Researcher: The target is a hotdog fold thioesterase from an Actinomycetes bacterium, possibly just one domain of it. The binder is a 68-residue helical minibinder, modelled against a patch of strands and the loops beside them.

Target sequence: MTNPQPDGHRAIVRRGPRHPGIISRIMLISQRRGLTMTDVGDTNSRADADDPRHELWQRKARHFESRVHFNRLCNLRVGQWDDRQVVMHLPHAEQLCNSTDGIHGGVVGALADTCGTAAALAATGADGFIATVSMNINYLAAATTDLTAVGVCVKPGKRIQVSEVSVTDANGRLVAKATITSSLPS

Starting binder: SDYEDLSEEMREWMEEITEKAKDAYKMYLRYNGLDPEENEEAVEKYVEDVKEDLRENPGEYFRLMFDQ

Co-folded model of the target and the binder:
Amino acid sequence: MTNPQPDGHRAIVRRGPRHPGIISRIMLISQRRGLTMTDVGDTNSRADADDPRHELWQRKARHFESRVHFNRLCNLRVGQWDDRQVVMHLPHAEQLCNSTDGIHGGVVGALADTCGTAAALAATGADGFIATVSMNINYLAAATTDLTAVGVCVKPGKRIQVSEVSVTDANGRLVAKATITSSLPS
Amino acid sequence: SDYEDLSEEMREWMEEITEKAKDAYKMYLRYNGLDPEENEEAVEKYVEDVKEDLRENPGEYFRLMFDQ
């Protein structure tokens, strides 16, 4: 098992300007409605801190990093978690690779899957069990760096949600794109 | 059927999603120590809720799930 949660929260705020789509989102976050204020792993803006769901979102983010055992095994980290999107980071590690220096497609798929169900939880405000009932993924490039997944719930149905996930590498290249359909029992 | 107003392809896909959601709910019941066969009314209620979601805009669900 790689390093537990605390050591993996390296200065995420330094990443804000590095991704074209995420950079645009982070610039909006510095505005009232999307503000992300801190350099040290704080994933939410001041406007997000005023949302009554903020504490739920922070608890779910921690849960996805530490209590979802496969996510912890992969040293997955959660960045943003709110009703607009969920951002997750997966460090490149040899143990996650296929026979090359590319992260195994199954691991990329798991990243897309967990990010998509997280986006559905975030958008609906749910705090319970969620299950993937269908996933479609397209693998578009080799995953040879740290990865960032951005999940957006595009249909926040009461029981059936649809999320779209884009996975990019450290250079902003699109590695995979997925559609996640989830079912929410509660 | 609850999806009879859809094209045959869309209806079949929506029925498959409904069955998968039903199975997920049964798994949720078991995880909470409940027997799905002893809780058939709850399962039926959940399935109806799923159908209500899908019925609201079935073409949009289909496009999002099926058209990559």

How do they fit together?

Modeller: The structures and binding outcomes here are all predictions, with no affinity measurements behind them. The target offers a largely nonpolar surface, including F129, V133, I160, V162 and P185, bordered by the basic K155, K158 and R159. The binder's first helix lies against F129, V133 and P185, its second along the G157 to I160 turn, and its third against V154, K155 and V162. Each mutant is compared with the template, meaning the best design so far.

Researcher: What does D53E do in the binder's second helix?

Modeller: Predicted affinity is higher, and this mutant becomes the template. Like aspartate, glutamate rests against the target's G157, K158 and R159 and hydrogen-bonds to the backbone of K158, R159 and I160. Elsewhere, binder Y46 loses its hydrogen bond to S183, and Q68 leaves N136. The contacts don't explain the gain, though the longer side chain may reach the turn more comfortably.

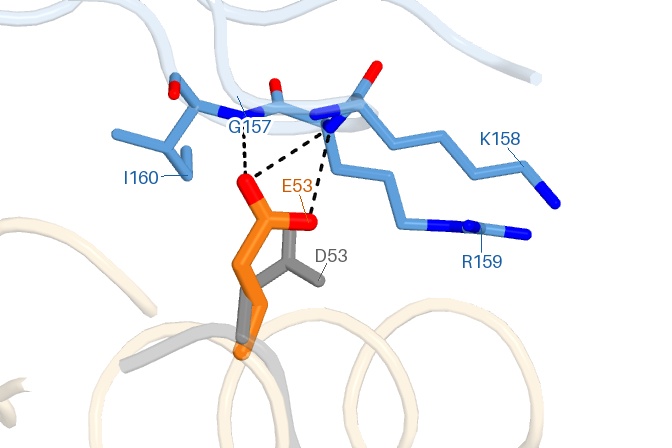
D53E beside target G157 to I160, with the old side chain gray, the new one orange and target residues blue. Throughout, dashed lines are the polar contacts of just the one model drawn; only those that persist from model to model count as bonds in the text.

Researcher: And A21V/E60D, in the first and third helices?

Modeller: The calculation strongly disfavors the pair. Binder A21 only grazes the target's V133, I160 and S183, whereas valine settles against V133. The shortened acid at 60 loses its salt bridge to K155, and binder Y46 and L54 come away from L184 and I160. Crowding by valine or the lost charge pair could be responsible.

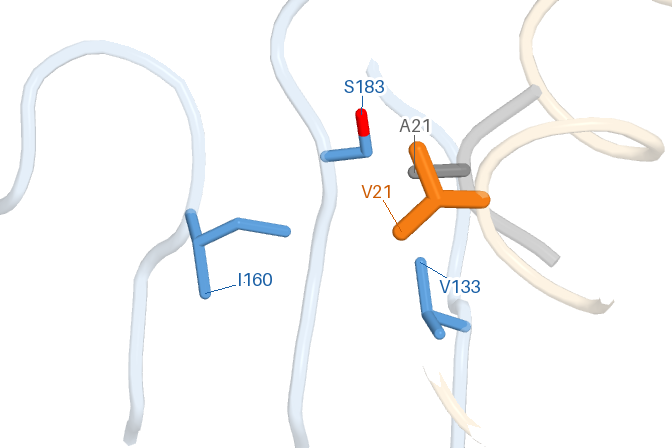
A21V with target V133, I160 and S183.

Researcher: What about A24M in the first helix?

Modeller: Predicted affinity is lower. Alanine sits just at the edge of contact with the target's F129, A131, V133 and S183, while methionine presses against F129, A131, S183 and L184. More contact doesn't help here, perhaps because the space is too tight for a long side chain.

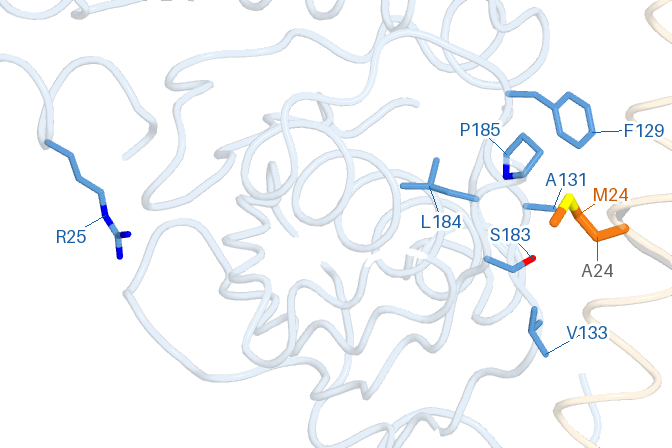
A24M among target F129, A131, V133, S183 and L184.

Researcher: How does A24S/E53D fare?

Modeller: Much lower predicted affinity. Serine keeps only a glancing contact with the target's A131, the binder shifts, and its M27 leaves F129. Aspartate keeps the backbone hydrogen bonds, but it undoes the earlier gain at 53. A hydroxyl in a mostly nonpolar spot may add to the cost, although the two effects can't be separated.

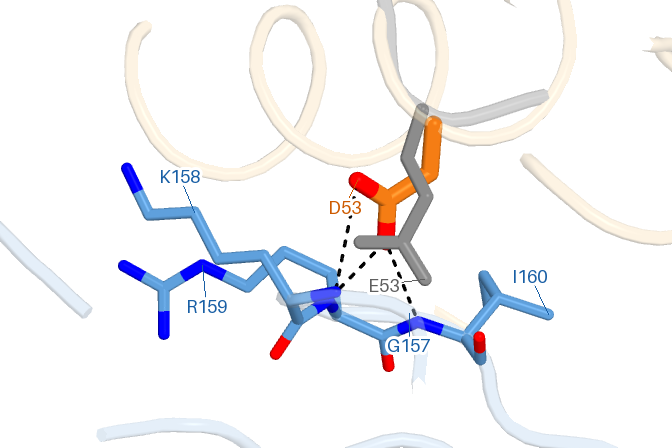
E53D beside target G157, K158, R159 and I160.

Researcher: Suppose the swap is E53P.

Modeller: That is heavily disfavored by the calculation, which finds no reliable binding arrangement. Proline has no carboxylate to accept hydrogen bonds from the target's K158 to I160 backbone, and it probably distorts the binder's helix too.

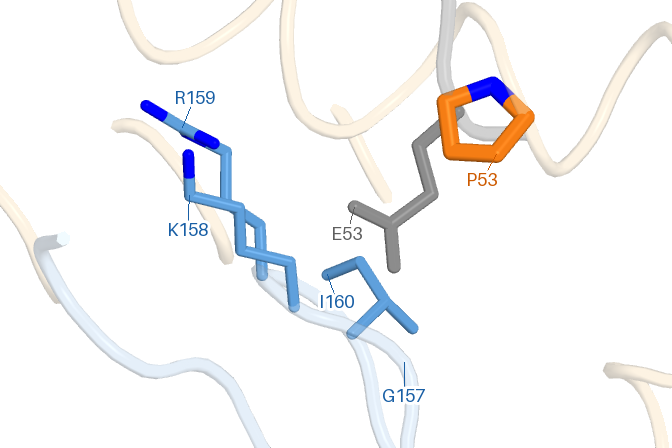
E53P with target G157 to I160.

Researcher: What does N57D do, in the loop before the third helix?

Modeller: Predicted affinity is essentially unchanged, so the template stays. Both side chains merely brush the target's K155, and the new charge forms no salt bridge in this model. The binder moves, and its Y46 loses contact with L184.

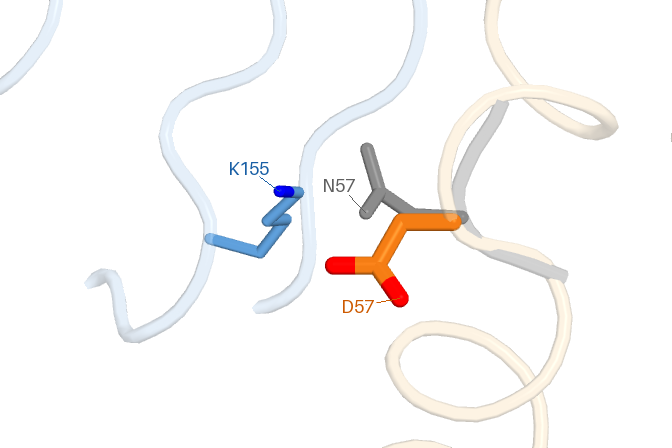
N57D near target K155.

Researcher: And M10E, in the first helix?

Modeller: The calculation has no real preference. The binder repositions, but neither methionine nor glutamate makes a lasting contact with the target, which probably explains the indifference.

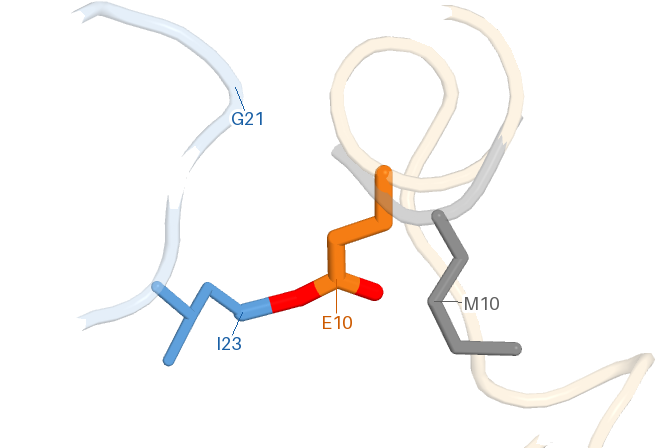
M10E with target G21 and I23.

Researcher: What happens with N57D/M65A, in the loop and third helix?

Modeller: This pair is favored by the calculation and becomes the template. Binder D57 now forms a salt bridge with the target's K155, while E60 gives up its own. Methionine at 65 lies against V162 and T181; alanine keeps only V162, and binder I17 gains contact with I160. Since N57D alone makes no difference, the gain seems to need M65A, either by itself or in combination. Less bulk may let the helices settle more closely onto the strands.

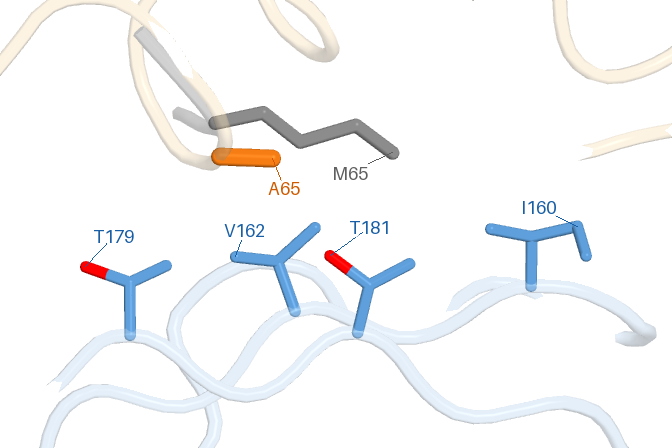
M65A with target I160, V162, T179 and T181.

Researcher: How about E53F?

Modeller: Predicted affinity is far lower, and the binder's placement becomes uncertain. In the current template, E53 adds a salt bridge with the target's R159 to its backbone hydrogen bonds. A phenyl ring can supply neither, and it is probably too bulky for the turn.

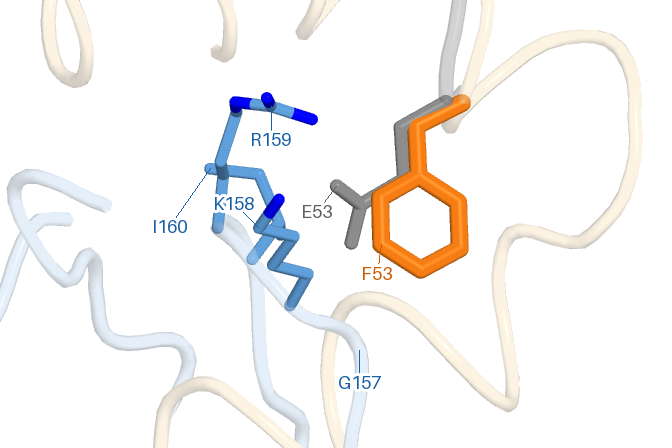
E53F beside target G157 to I160.

Researcher: And E53S?

Modeller: The calculation disfavors it by a wide margin. Serine retains a hydrogen bond to the target's R159 backbone but loses those to K158 and I160, along with the salt bridge and the packing. Polarity alone seems insufficient: the turn appears to need a carboxylate with enough reach.

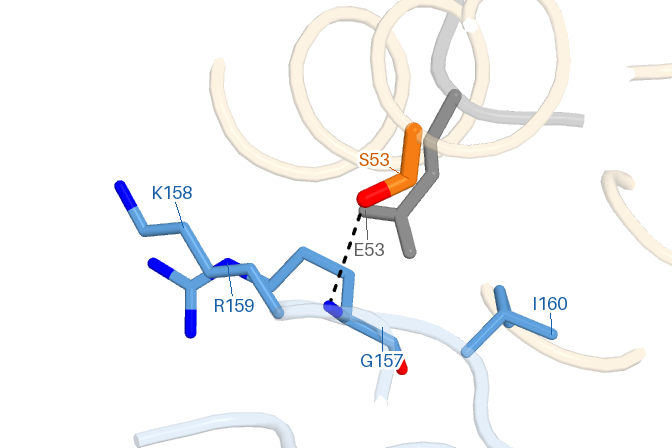
E53S with target G157, K158, R159 and I160.

Researcher: What about P58A, at the start of the third helix?

Modeller: Predicted affinity is higher, making this the new template. Neither residue has a stable contact with the target, but neighbouring binder D57 now rests against K155 as well as pairing with its charge. The effect is presumably indirect, with the removal of proline's constraint letting the loop adjust.

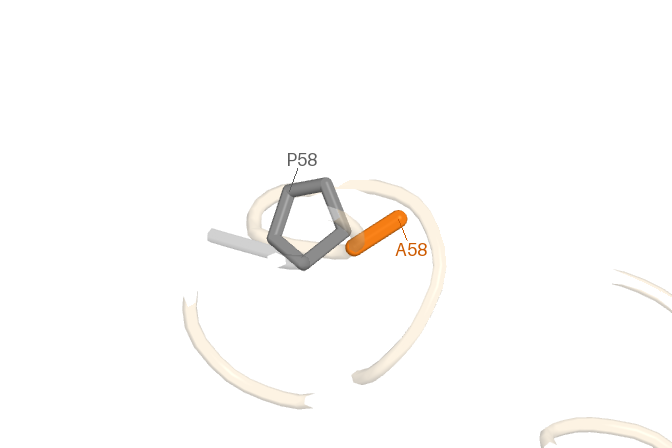
P58A, with no target residue close enough to be drawn.

Researcher: What does D57Y do in that loop?

Modeller: It is strongly disfavored by the calculation. Tyrosine touches the target's K155 and I160 and hydrogen-bonds to the G157 and I160 backbone, but the salt bridge is gone. The binder shifts, bringing its M10 against target I22 and its W13 against target H19 and I26. Meanwhile, binder E53 loses its salt bridge to R159, and Y61 loses both its K155 contact and its hydrogen bond to I160. The new ring seems to displace interactions worth more than those it adds.

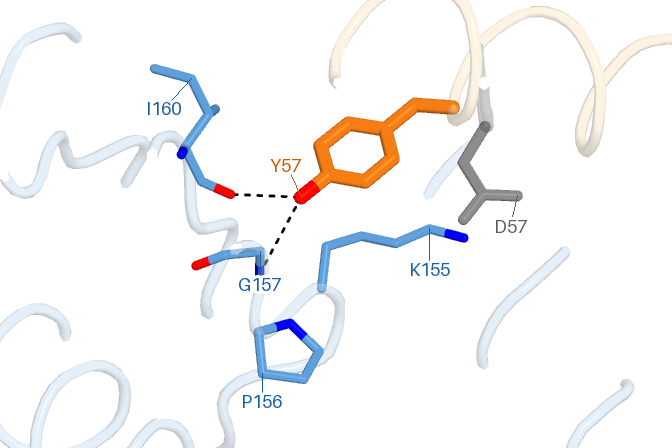
D57Y with target K155, P156, G157 and I160.

Researcher: And K20F/Y61W, in the first and third helices?

Modeller: Predicted affinity ends up much lower. Phenylalanine lies on the target's V133, just as lysine does. Tryptophan keeps tyrosine's contacts with K155, I160 and V162 and adds G157 and Q161, but it loses the hydrogen bond to the I160 backbone. As the binder moves, its E53 loses the R159 salt bridge and D57 stops packing against K155. The missing hydroxyl is a plausible cause, but K20F could contribute.

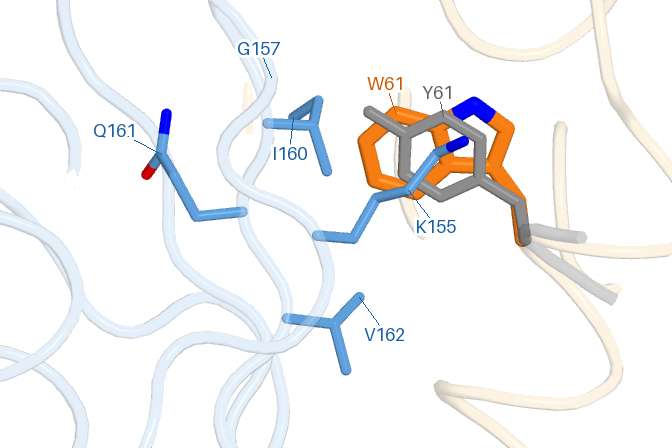
Y61W among target K155, G157, I160, Q161 and V162.

Researcher: How does Y31I do, late in the first helix?

Modeller: The calculation disfavors it. Tyrosine has no consistent target contact in the template, while isoleucine reaches F129. However, the binder shifts: its I17 leaves V133, Y61 leaves K155, and E53 trades its salt bridge with R159 for one with K155. A gain at the edge may be costing a good fit at the centre.

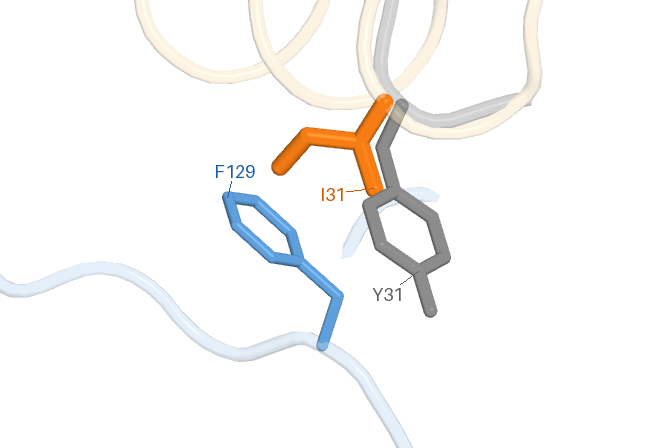
Y31I beside target F129.

Researcher: What about its neighbour, with N32R?

Modeller: Predicted affinity stays about level. Neither asparagine nor arginine engages the target steadily, so the added charge apparently has little to act on.

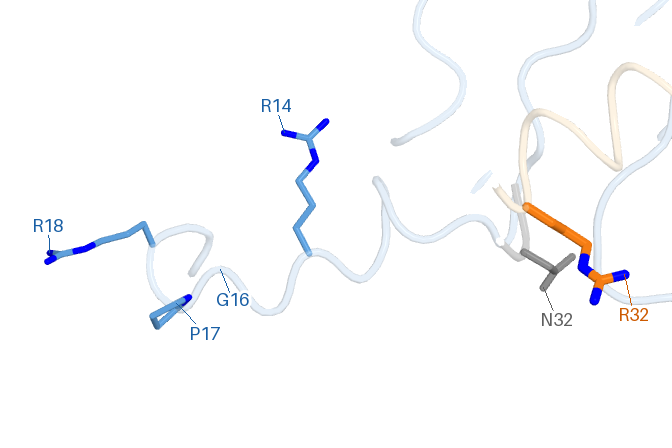
N32R with target R14, G16, P17 and R18.

Researcher: And L54A/Y61R, in the second and third helices?

Modeller: The pair is severely disfavored by the calculation, with no dependable docking arrangement. In the template, both binder residues cover the target's I160, and Y61 also bonds to its backbone and contacts K155 and V162. Alanine removes nonpolar surface, while arginine brings positive charge near K155. Either could be damaging.

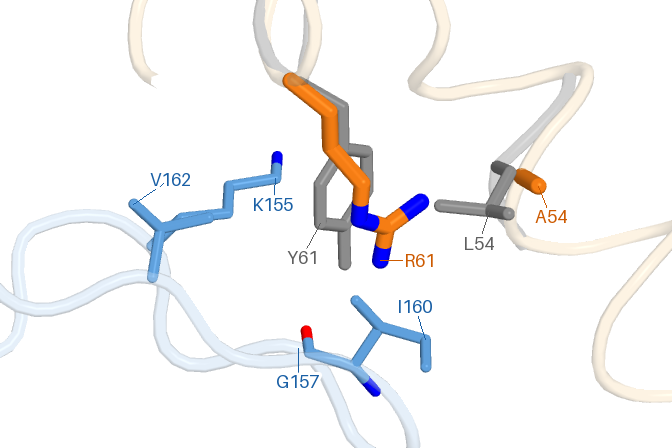
L54A/Y61R with target K155, G157, I160 and V162.

Researcher: What does L34Y do, in the loop after the first helix?

Modeller: There is no clear change in predicted affinity, and the template stands. Leucine makes no sustained target contact, and tyrosine only skims the target's G8 and H9 as the binder shifts. That is probably too peripheral to matter.

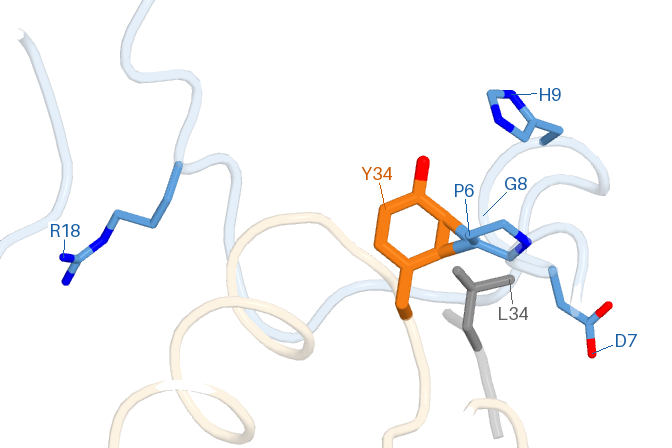
L34Y near target P6, D7, G8, H9 and R18.

Researcher: Which design comes out best overall?

Modeller: The one carrying D53E/N57D/P58A/M65A. Its predicted affinity is far higher than the starting binder's, and its interface is modelled with confidence.

Final binder: SDYEDLSEEMREWMEEITEKAKDAYKMYLRYNGLDPEENEEAVEKYVEDVKEELREDAGEYFRLAFDQ

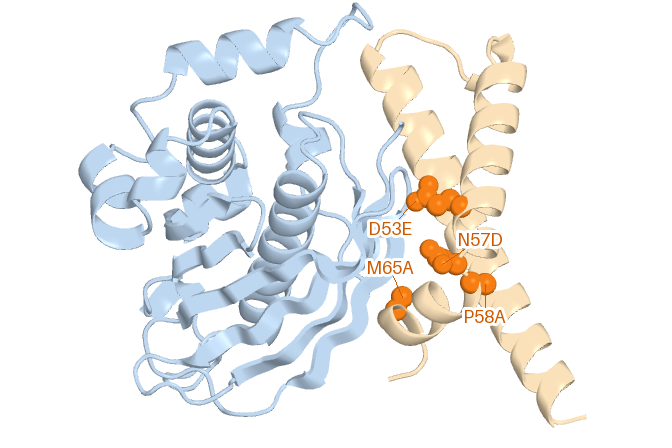
The final complex, with the target pale blue, the binder pale orange and side chains that differ from the start as orange spheres.

Researcher: So what does this target want from a binder?

Modeller: The predictions favor acidic groups at its basic turn and a close nonpolar fit over its strands. The clearest preference is glutamate at binder position 53, bonding to the target's K158 to I160 backbone and pairing with R159. Binder D49 also pairs with R159, and D57 with K155.

Around the target's I160, the best model places binder I17, V50, L54 and Y61, with the tyrosine also hydrogen-bonding to the backbone. Binder Y46 bonds to the L184 backbone, while Y25, M27 and Y28 cover the P185 and F129 end. Most of these are not varied individually, so their roles are inferred from the structure.

Alanine is favored over methionine at 24, over proline at 58, and at 65 in the company of D57. The swaps at 10, 32 and 34 make little difference. The predictions argue against shortening or removing the acid at 53, and against side chains that gain contacts while unsettling those at K155, R159 and I160.